The starting design was a 63-residue minibinder whose two helices lay across the strands of a plastocyanin/azurin family copper binding protein from Haladaptatus.

Target sequence: MCCFRFGGRVSGWRGQGPQSIAGQQNPTLQLEPGRAYGVMWQNLDGQPHTFALTDSNGENLPVILPTVRSMQHGEPMMGGQNGTMMGGANGTMMGGQNETMMDEMMADHRGREEPPEDAIRVTPQVAEEGAVQMLVFVATRDVAQYICTVHPSTMVGDVTLRPDQGNSGGQHDGNRNHEDNGESDNTGSHAHD

Starting binder sequence: SDLEEIYNDLYNLMDKIFKEVFNKVKEEKGLSAEQVEEYNSKKIDEYMKEFEKILERLEKYLS

In silico complex, binder last:
Amino acid sequence: MCCFRFGGRVSGWRGQGPQSIAGQQNPTLQLEPGRAYGVMWQNLDGQPHTFALTDSNGENLPVILPTVRSMQHGEPMMGGQNGTMMGGANGTMMGGQNETMMDEMMADHRGREEPPEDAIRVTPQVAEEGAVQMLVFVATRDVAQYICTVHPSTMVGDVTLRPDQGNSGGQHDGNRNHEDNGESDNTGSHAHD
Amino acid sequence: SDLEEIYNDLYNLMDKIFKEVFNKVKEEKGLSAEQVEEYNSKKIDEYMKEFEKILERLEKYLS
């Protein structure tokens, strides 16, 4: 399942779906690094809320696509497309430091997919009870939490980044005795799997 | 550009979900908040395949 649904209250994010998070407060999300995920959330209490993803230090990450849509009373909210305009703020810092960017790229082994360059850090605020916001984010390896930036102490859930599929050694090797499993005999010398 | 097409498809799908799931059901059936939540869950599952296809295109573009 690539889409999560929540209700937003000052007291916490309420999981609404899929079934694995339904009815839970601030549910932990288990995501695959580099994958894109959708979020839909509804304001349940009429308080101002946002959606953001943070690293383990609580810093907002630029991982949300600028295609944020907000809806109240059947009308699109005008601020729902501001991500493209905010993407223009990156010009000076990115354009003027080629050597620094090359060092980051050479030191960077995060691997998979990176968000678009115009990704934003925080969605526009939604403050009307019943209003809905939809967004897409890329789960980079730095992602550790999702929050409301207005209520970050109560509206915060954890993100667990799962290892790559098919490389969770023990489960694939343990029960797979097909023709391809005959070669797993040579892996017995690897203690770190 | 291909990224702009992906963004437009996301916007169009989101608008479709809003119009067909949240606004129509609440206004036409007089459902409670709990009934709206249950109905929304079912309708969103119907759009999930479209959403996943757009996300696959995004992941290919980003790779």
């Amino acid at each position: 399942m690539c889409c999560f649904r929540f209700g937003g209250r000052v007291s916490g994010w309420r999981g609404q779906g899929p079934q694995s998070i339904a009815g839970q407060q601030n549910p932990t999300l288990q995501l695959e690094p580099g994958r894109a995920y959708g979020v839909m959330w509804q304001n349940l209490d009429g308080q101002p809320h946002t959606f953001a993803l943070t690293d383990s230090n609580g810093e907002n990450l630029p991982v949300i696509l600028p295609t944020v849509r907000s809806m109240q009373h059947g009308e699109p909210m005008m601020g729902g497309q501001n991500g493209t305009m905010m993407g223009g703020a990156n010009g000076t810092m990115m354009g003027g430091q080629n050597e620094t960017m090359m060092d980051e790229m050479m030191a960077d082994h995060r691997g998979r997919e990176e968000p678009p360059e115009d990704a934003i850090r925080v969605t526009p605020q939604v403050a009307e009870e019943g209003a809905v916001q939809m967004l897409v984010f890329v789960a980079t390896r730095d992602v550790a939490q999702y929050i409301c930036t207005v209520h970050p102490s109560t509206m915060v859930g954890d993100v667990t980044l799962r290892p790559d599929q098919g490389n969770s050694g023990g489960q694939h090797d343990g029960n797979r005795n097909h023709e391809d499993n005959g070669e797993s005999d040579n892996t017995g010398s690897h203690a770190h799997d | 550009s291909d990224l702009e097409e992906i963004y437009n498809d996301l916007y169009n799908l989101m608008d479709k979900i809003f119009k067909e799931v949240f606004n129509k059901v609440k206004e036409e059936k007089g459902l409670s908040a709990e009934q709206v939540e249950e109905y929304n869950s079912k309708k969103i599952d119907e759009y999930m395949k479209e959403f996943e296809k757009i996300l696959e295109r995004l992941e290919k573009y980003l790779s």

The first helix set Leu10, Met14 and Phe18 against a strip formed by the target's Val132, Met134 and Val136, while the second brought Phe51 and Leu55 alongside. The binder's Asp15 and Glu59 formed salt bridges with the target's Arg69 and Arg35, respectively. Every structure and binding outcome described here was computed, and none was measured.

## Candidate 1: Leu55

Taken on its own, phenylalanine in place of Leu55 was predicted to disfavor binding. The leucine had rested against the target's Cys2, Ala36 and Val136, and the candidate had no reliable pose. A rigid ring may have been too bulky for that space.

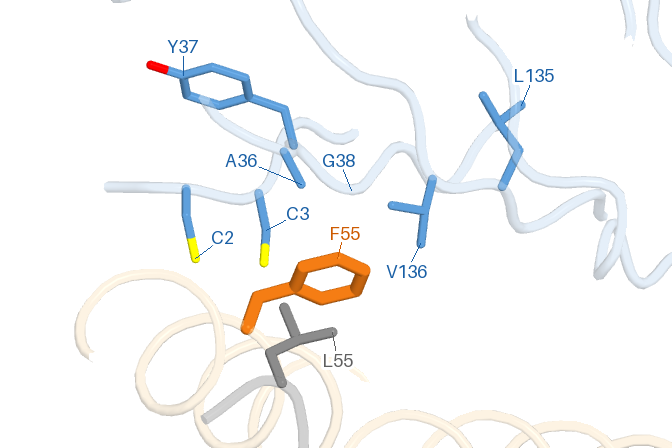
Phenylalanine (orange) in place of Leu55 (gray), with target residues including Cys2, Ala36 and Val136 in blue. Dashes in these pictures mark polar contacts in a single prediction; the text counts only contacts that most of the models share.

## Candidate 2: Phe22

Putting proline in place of Phe22 was expected to make binding weaker. The ring had covered the target's Met40 and Val132, and the candidate could not be placed with confidence. Proline lacks a backbone hydrogen bond donor, so it may have disturbed the first helix as well as the packing.

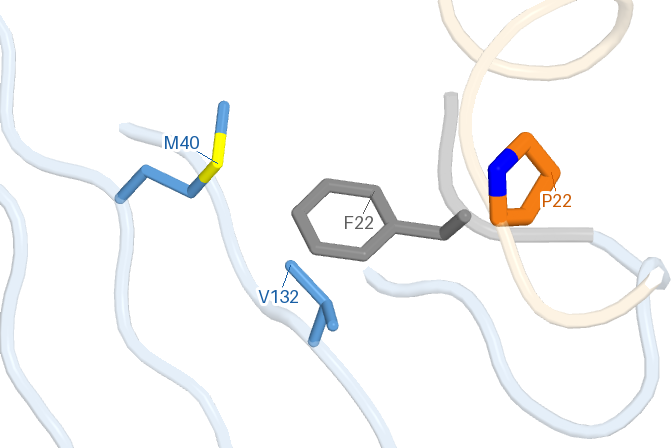
Proline in place of Phe22, laid onto the earlier pose beside the target's Met40 and Val132.

## Candidate 3: Tyr7

With tryptophan in place of Tyr7, the binder was predicted to bind more weakly than the starting design. Tyrosine had lain along the target's Leu65, Pro66 and Thr67 and hydrogen bonded to its Asp118. No dependable pose emerged, perhaps because the larger ring fitted poorly between these loops.

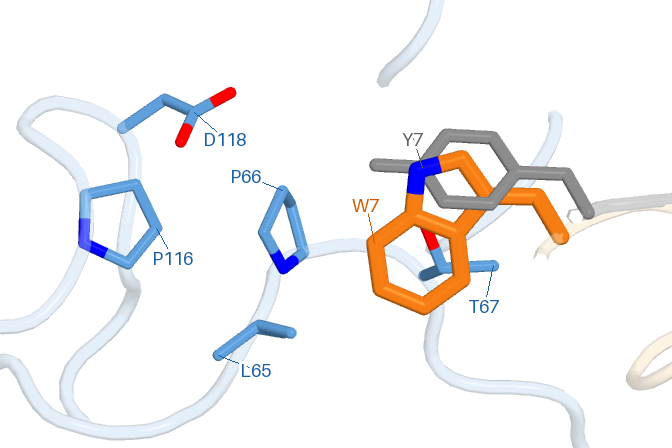
Tryptophan in place of Tyr7, near the target's Leu65, Pro66, Thr67 and Asp118.

## Candidate 4: Glu38

Lysine in place of Glu38 boosted predicted affinity. Neither side chain made steady contact with the target, so direct interactions did not explain the gain. The pose shifted, bringing the binder's Phe22 and Ala33 onto the target's Gln42 and pairing binder Glu34 with target Arg14. The binder's Tyr7 lost its hydrogen bond, and its Ile44 left the target's Met40. This became the best design so far.

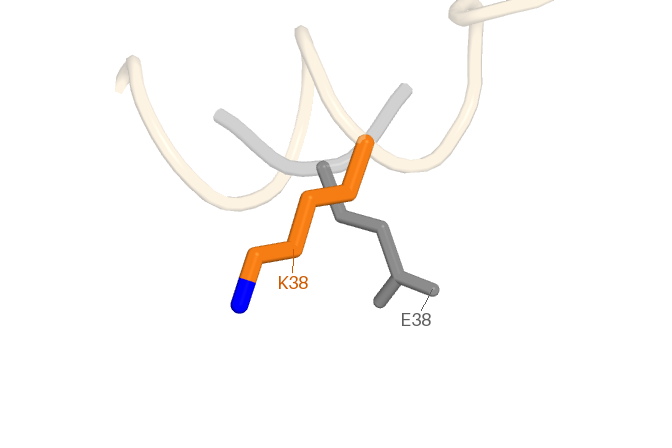
Lysine in place of Glu38, with the old binder laid onto the new pose and no target residue close enough to draw.

## Candidate 5: Met48

Within this Lys38 binder, phenylalanine in place of Met48 decreased modelled affinity. Methionine had leaned on the target's Arg5 and Met40, and the candidate's placement was uncertain, leaving no new contacts to explain the loss.

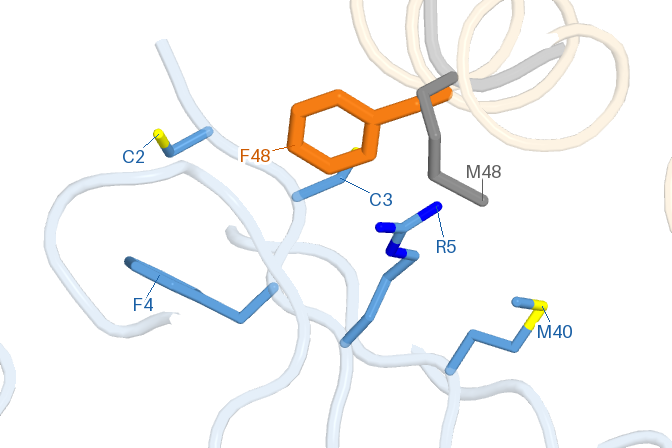
Phenylalanine in place of Met48, laid onto the earlier pose near the target's Cys3, Arg5 and Met40.

## Candidate 6: Tyr7

By itself, serine in place of Tyr7 appeared neutral for predicted binding. Serine only grazed the target's Thr67, where tyrosine had packed, and the binder's Glu59 and Leu62 lost packing against the target's Ala36 and Pro116. The ring seemed dispensable in this pose, but serine was not carried forward.

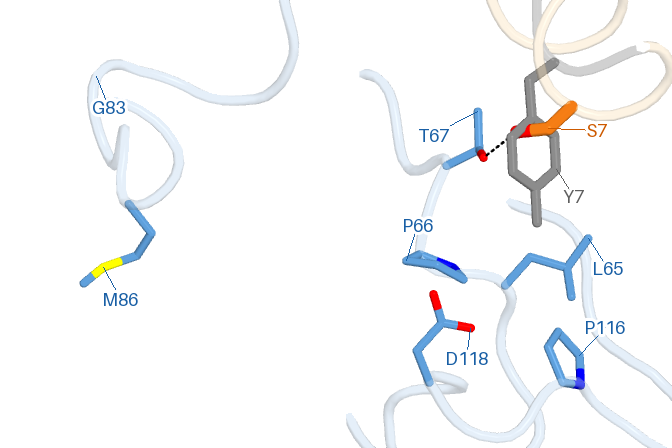
Serine in place of Tyr7, with the target's Leu65, Pro66, Thr67 and Asp118.

## Candidate 7: Glu37

Adding phenylalanine in place of Glu37 was expected to tighten binding. Glutamate had formed a salt bridge with the target's Arg5 and touched its Gln16; the ring packed against both and reached Met40 and Gln42 as well. Covering more of the strand surface probably outweighed an exposed charge pair. The binder's Tyr7 also regained its hydrogen bond to target Asp118, although binder Phe22 left Gln42. The best design so far now carried Phe37 and Lys38.

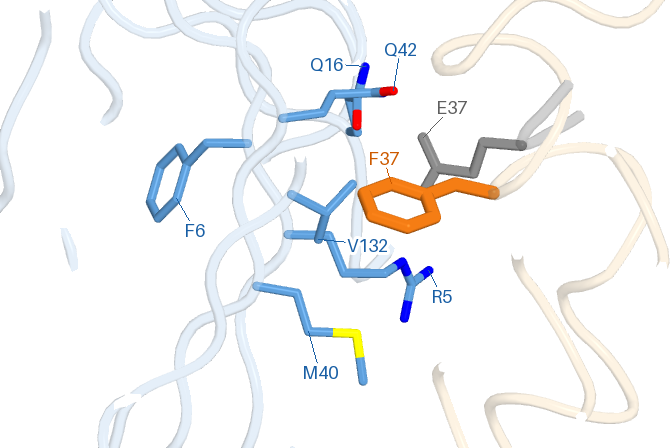
Phenylalanine in place of Glu37, among the target's Arg5, Gln16, Met40 and Gln42.

## Candidate 8: Glu34

The candidate with tyrosine in place of Glu34 was predicted to bind far more weakly than the best design so far. Tyrosine still touched the target's Leu44 but gave up the salt bridge to its Arg14, and binder Phe37 moved from target Arg5 toward Val132. Both the lost charge and the rearrangement may have contributed.

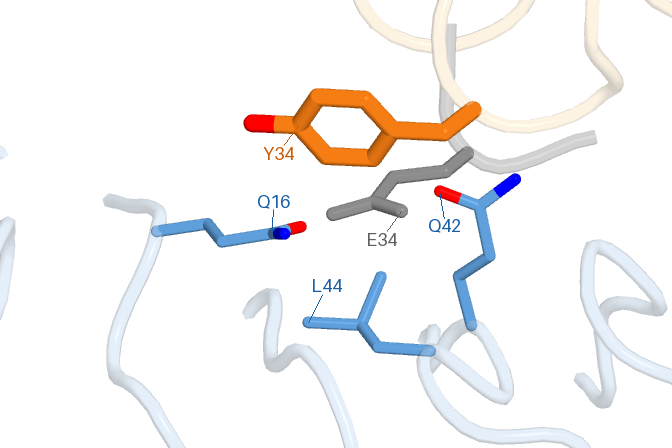
Tyrosine in place of Glu34, with the old binder laid onto the new pose near the target's Gln16, Gln42 and Leu44.

## Candidate 9: Phe51

Alanine in place of Phe51 compromised computed affinity. The ring had sat against the target's Cys3 and Val136, whereas the methyl group scarcely reached Cys3 and Met134. This probably left a gap in the hydrophobic middle of the interface.

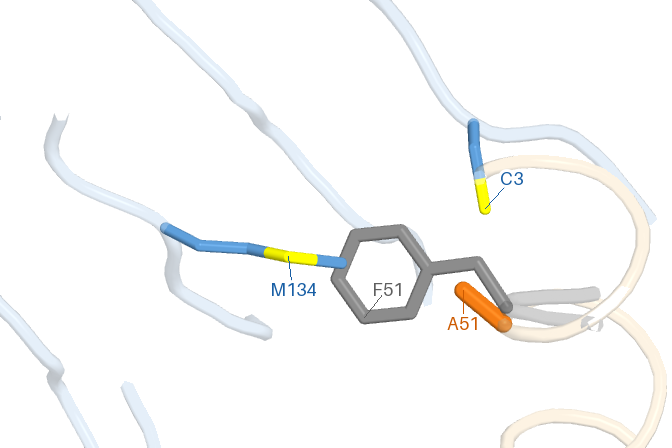
Alanine in place of Phe51, with the old binder laid onto the new pose beside the target's Cys3 and Met134.

## Candidate 10: Leu3

Near the binder's amino terminus, isoleucine in place of Leu3 left predicted affinity about the same. Contact with the target's Pro116 became marginal, suggesting that close packing at this edge mattered little. Leucine was retained.

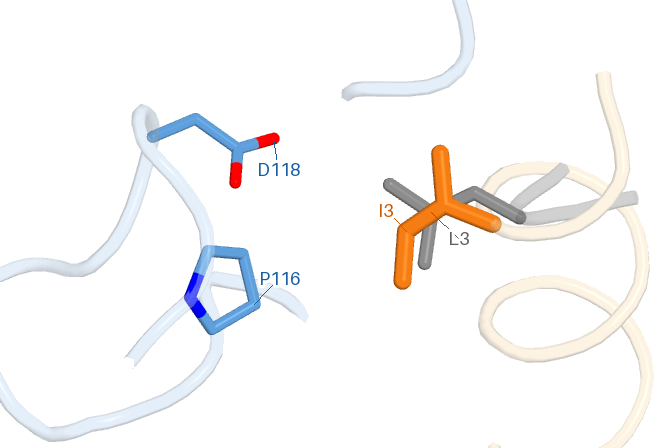
Isoleucine in place of Leu3, near the target's Pro116 and Asp118.

## Candidate 11: Lys26

Taken alone, arginine in place of Lys26 appeared neutral for modelled binding. Lysine had brushed the target's His73 and Gly74, and arginine settled more closely on Gly74. The same charge with a little more loop contact seemed to add nothing, and lysine stayed.

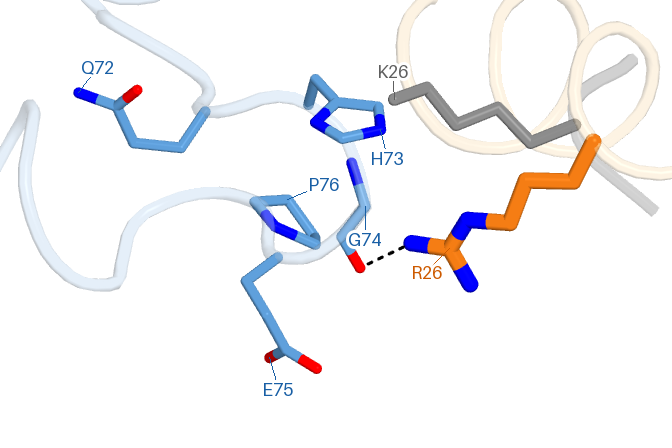
Arginine in place of Lys26, beside the target's His73, Gly74 and Glu75.

## Candidate 12: Glu52

Introducing glutamine in place of Glu52 was expected to make little difference to binding. Both similarly shaped side chains lay against the target's Cys2, a contact that apparently needed no charge. The substitution was not kept.

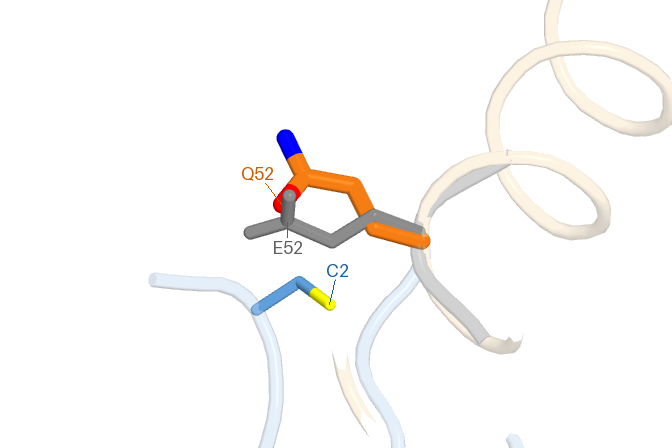
Glutamine in place of Glu52, with the old binder laid onto the new pose beside the target's Cys2.

## Candidate 13: Phe18

With lysine in place of Phe18, predicted binding was weaker than in the best design so far. The ring had spanned the target's Arg69, Ser70, Met71, Val132 and Met134, of which lysine kept only Met71. The pose shifted, and the binder's Leu3 and Tyr7 lost hold of the target's Pro116 and Asp118. A flexible, charged chain was probably a poor match for this broad, partly hydrophobic patch.

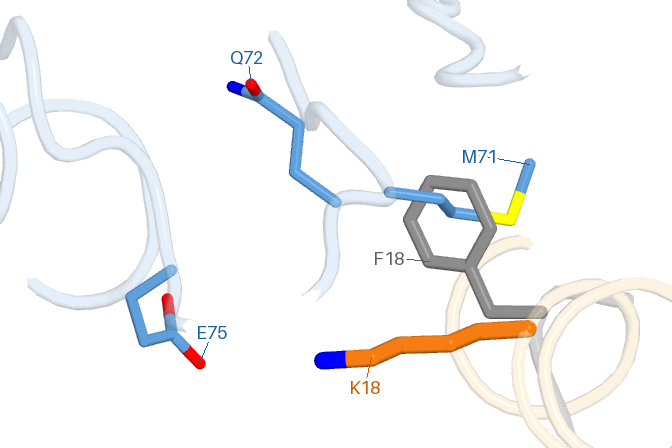
Lysine in place of Phe18, with the old binder laid onto the new pose near the target's Met71, Gln72 and Glu75.

## Candidate 14: Glu59

Tyrosine in place of Glu59 largely preserved predicted affinity. Glutamate's salt bridge to the target's Arg35 and hydrogen bond to its Ala36 backbone gave way to packing against Gly34, Arg35 and His190. The binder's Glu56 took over the salt bridge, which may have compensated. Glu59 was retained.

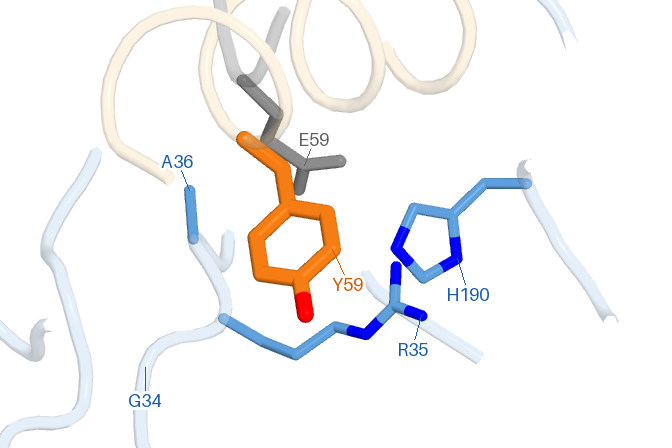
Tyrosine in place of Glu59, with the target's Gly34, Arg35, Ala36 and His190.

## Candidate 15: Leu10

Within the first helix, alanine in place of Leu10 sharply decreased computed affinity. Leucine had reached the target's Val136, while alanine made no lasting contact, and the binder's neighboring Tyr7 and Tyr11 lost some packing. The leucine may have both covered Val136 and helped seat this stretch of helix.

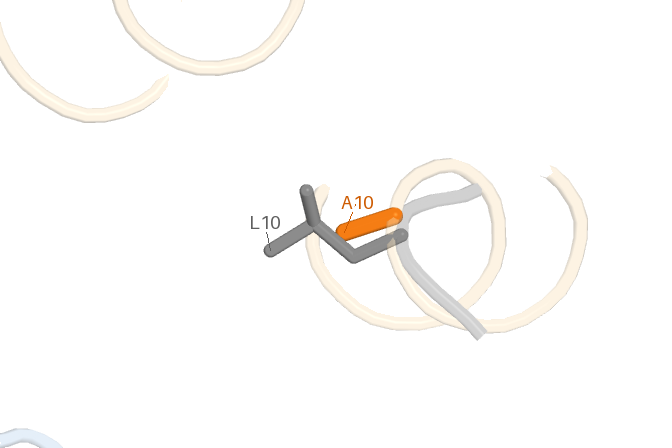
Alanine in place of Leu10, with the old binder laid onto the new pose and no target residue near enough to draw.

## Candidate 16: Phe22

On its own, glutamine in place of Phe22 was predicted to disfavor binding. The ring had rested on the target's Val132; in a shifted pose, glutamine instead hydrogen bonded to the backbone of target Gly74. That bond apparently could not replace hydrophobic packing, in keeping with the earlier result for proline.

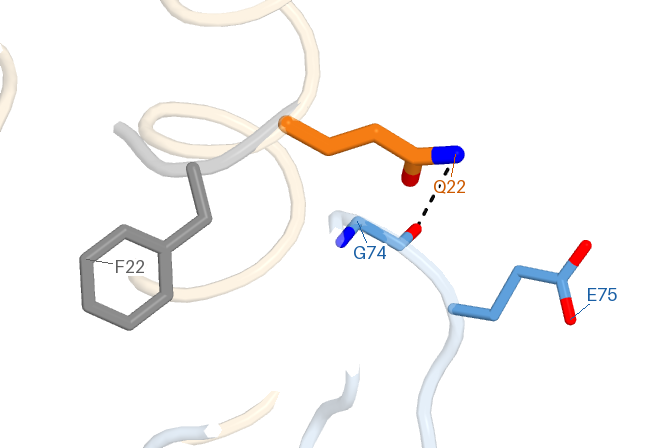
Glutamine in place of Phe22, with the old binder laid onto the new pose near the target's Gly74 and Glu75.

## Candidate 17: Leu62

Putting phenylalanine in place of Leu62 was expected to make binding much weaker. Leucine had nestled against the target's Pro115 and Pro116, and the candidate yielded no trustworthy pose. These rigid prolines may have left too little room for a ring.

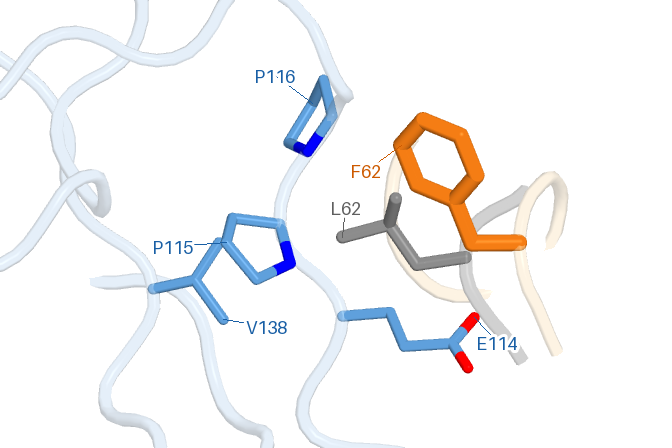
Phenylalanine in place of Leu62, laid onto the earlier pose near the target's Pro115, Pro116 and Val138.

## Candidate 18: Met48

Phenylalanine in place of Met48, now alongside Phe37 and Lys38, gave stronger predicted binding than the best design so far. Here methionine had touched only the target's Cys3, whereas the ring also reached Arg5 and Met40. The binder's Tyr11 traded packing against target Thr67 for a hydrogen bond to Arg69, and binder Glu34 lost its salt bridge.

The same substitution had lowered predicted affinity when position 37 held glutamate. Phe37 may therefore have changed how the second helix sat, opening a place for another ring. Phe48 was kept.

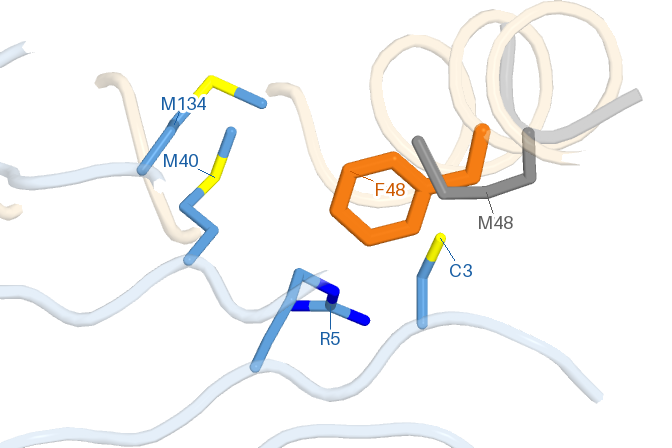
Phenylalanine in place of Met48, among the target's Cys3, Arg5, Met40 and Met134.

## The resulting design

The best design overall carried phenylalanine in place of Glu37, lysine in place of Glu38 and phenylalanine in place of Met48. Its predicted binding was far better than that of the starting design, and its interface was modelled with confidence.

Final binder sequence: SDLEEIYNDLYNLMDKIFKEVFNKVKEEKGLSAEQVFKYNSKKIDEYFKEFEKILERLEKYLS

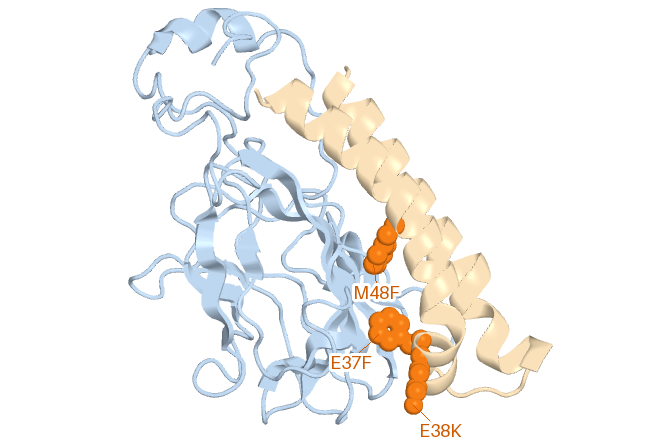
The whole final complex, with the target in pale blue, the binder in pale orange and the substituted side chains as orange spheres.

## What the target favored

The predictions favored substantial hydrophobic side chains over the target's strands: binder Leu10 and Phe51 on target Val136, and binder Phe18 and Phe22 around target Met71 and Val132. Aromatic rings at binder positions 37 and 48 extended this cover around target Met40, although the ring at 48 helped only once Phe37 was present. Lysine was preferred to glutamate at position 38 despite making no steady contact.

The predictions argued against trimming binder positions 10 or 51 to alanine, placing lysine at 18, or using proline or glutamine at 22. Added bulk was not always welcome: leucine fared better than phenylalanine at 55 and 62, and position 7 tolerated serine but not tryptophan. Glutamate was much preferred to tyrosine at 34, even though the best design did without its salt bridge. Positions 3, 26, 52 and 59 accepted the substitutions tried, with no clear gain in predicted binding.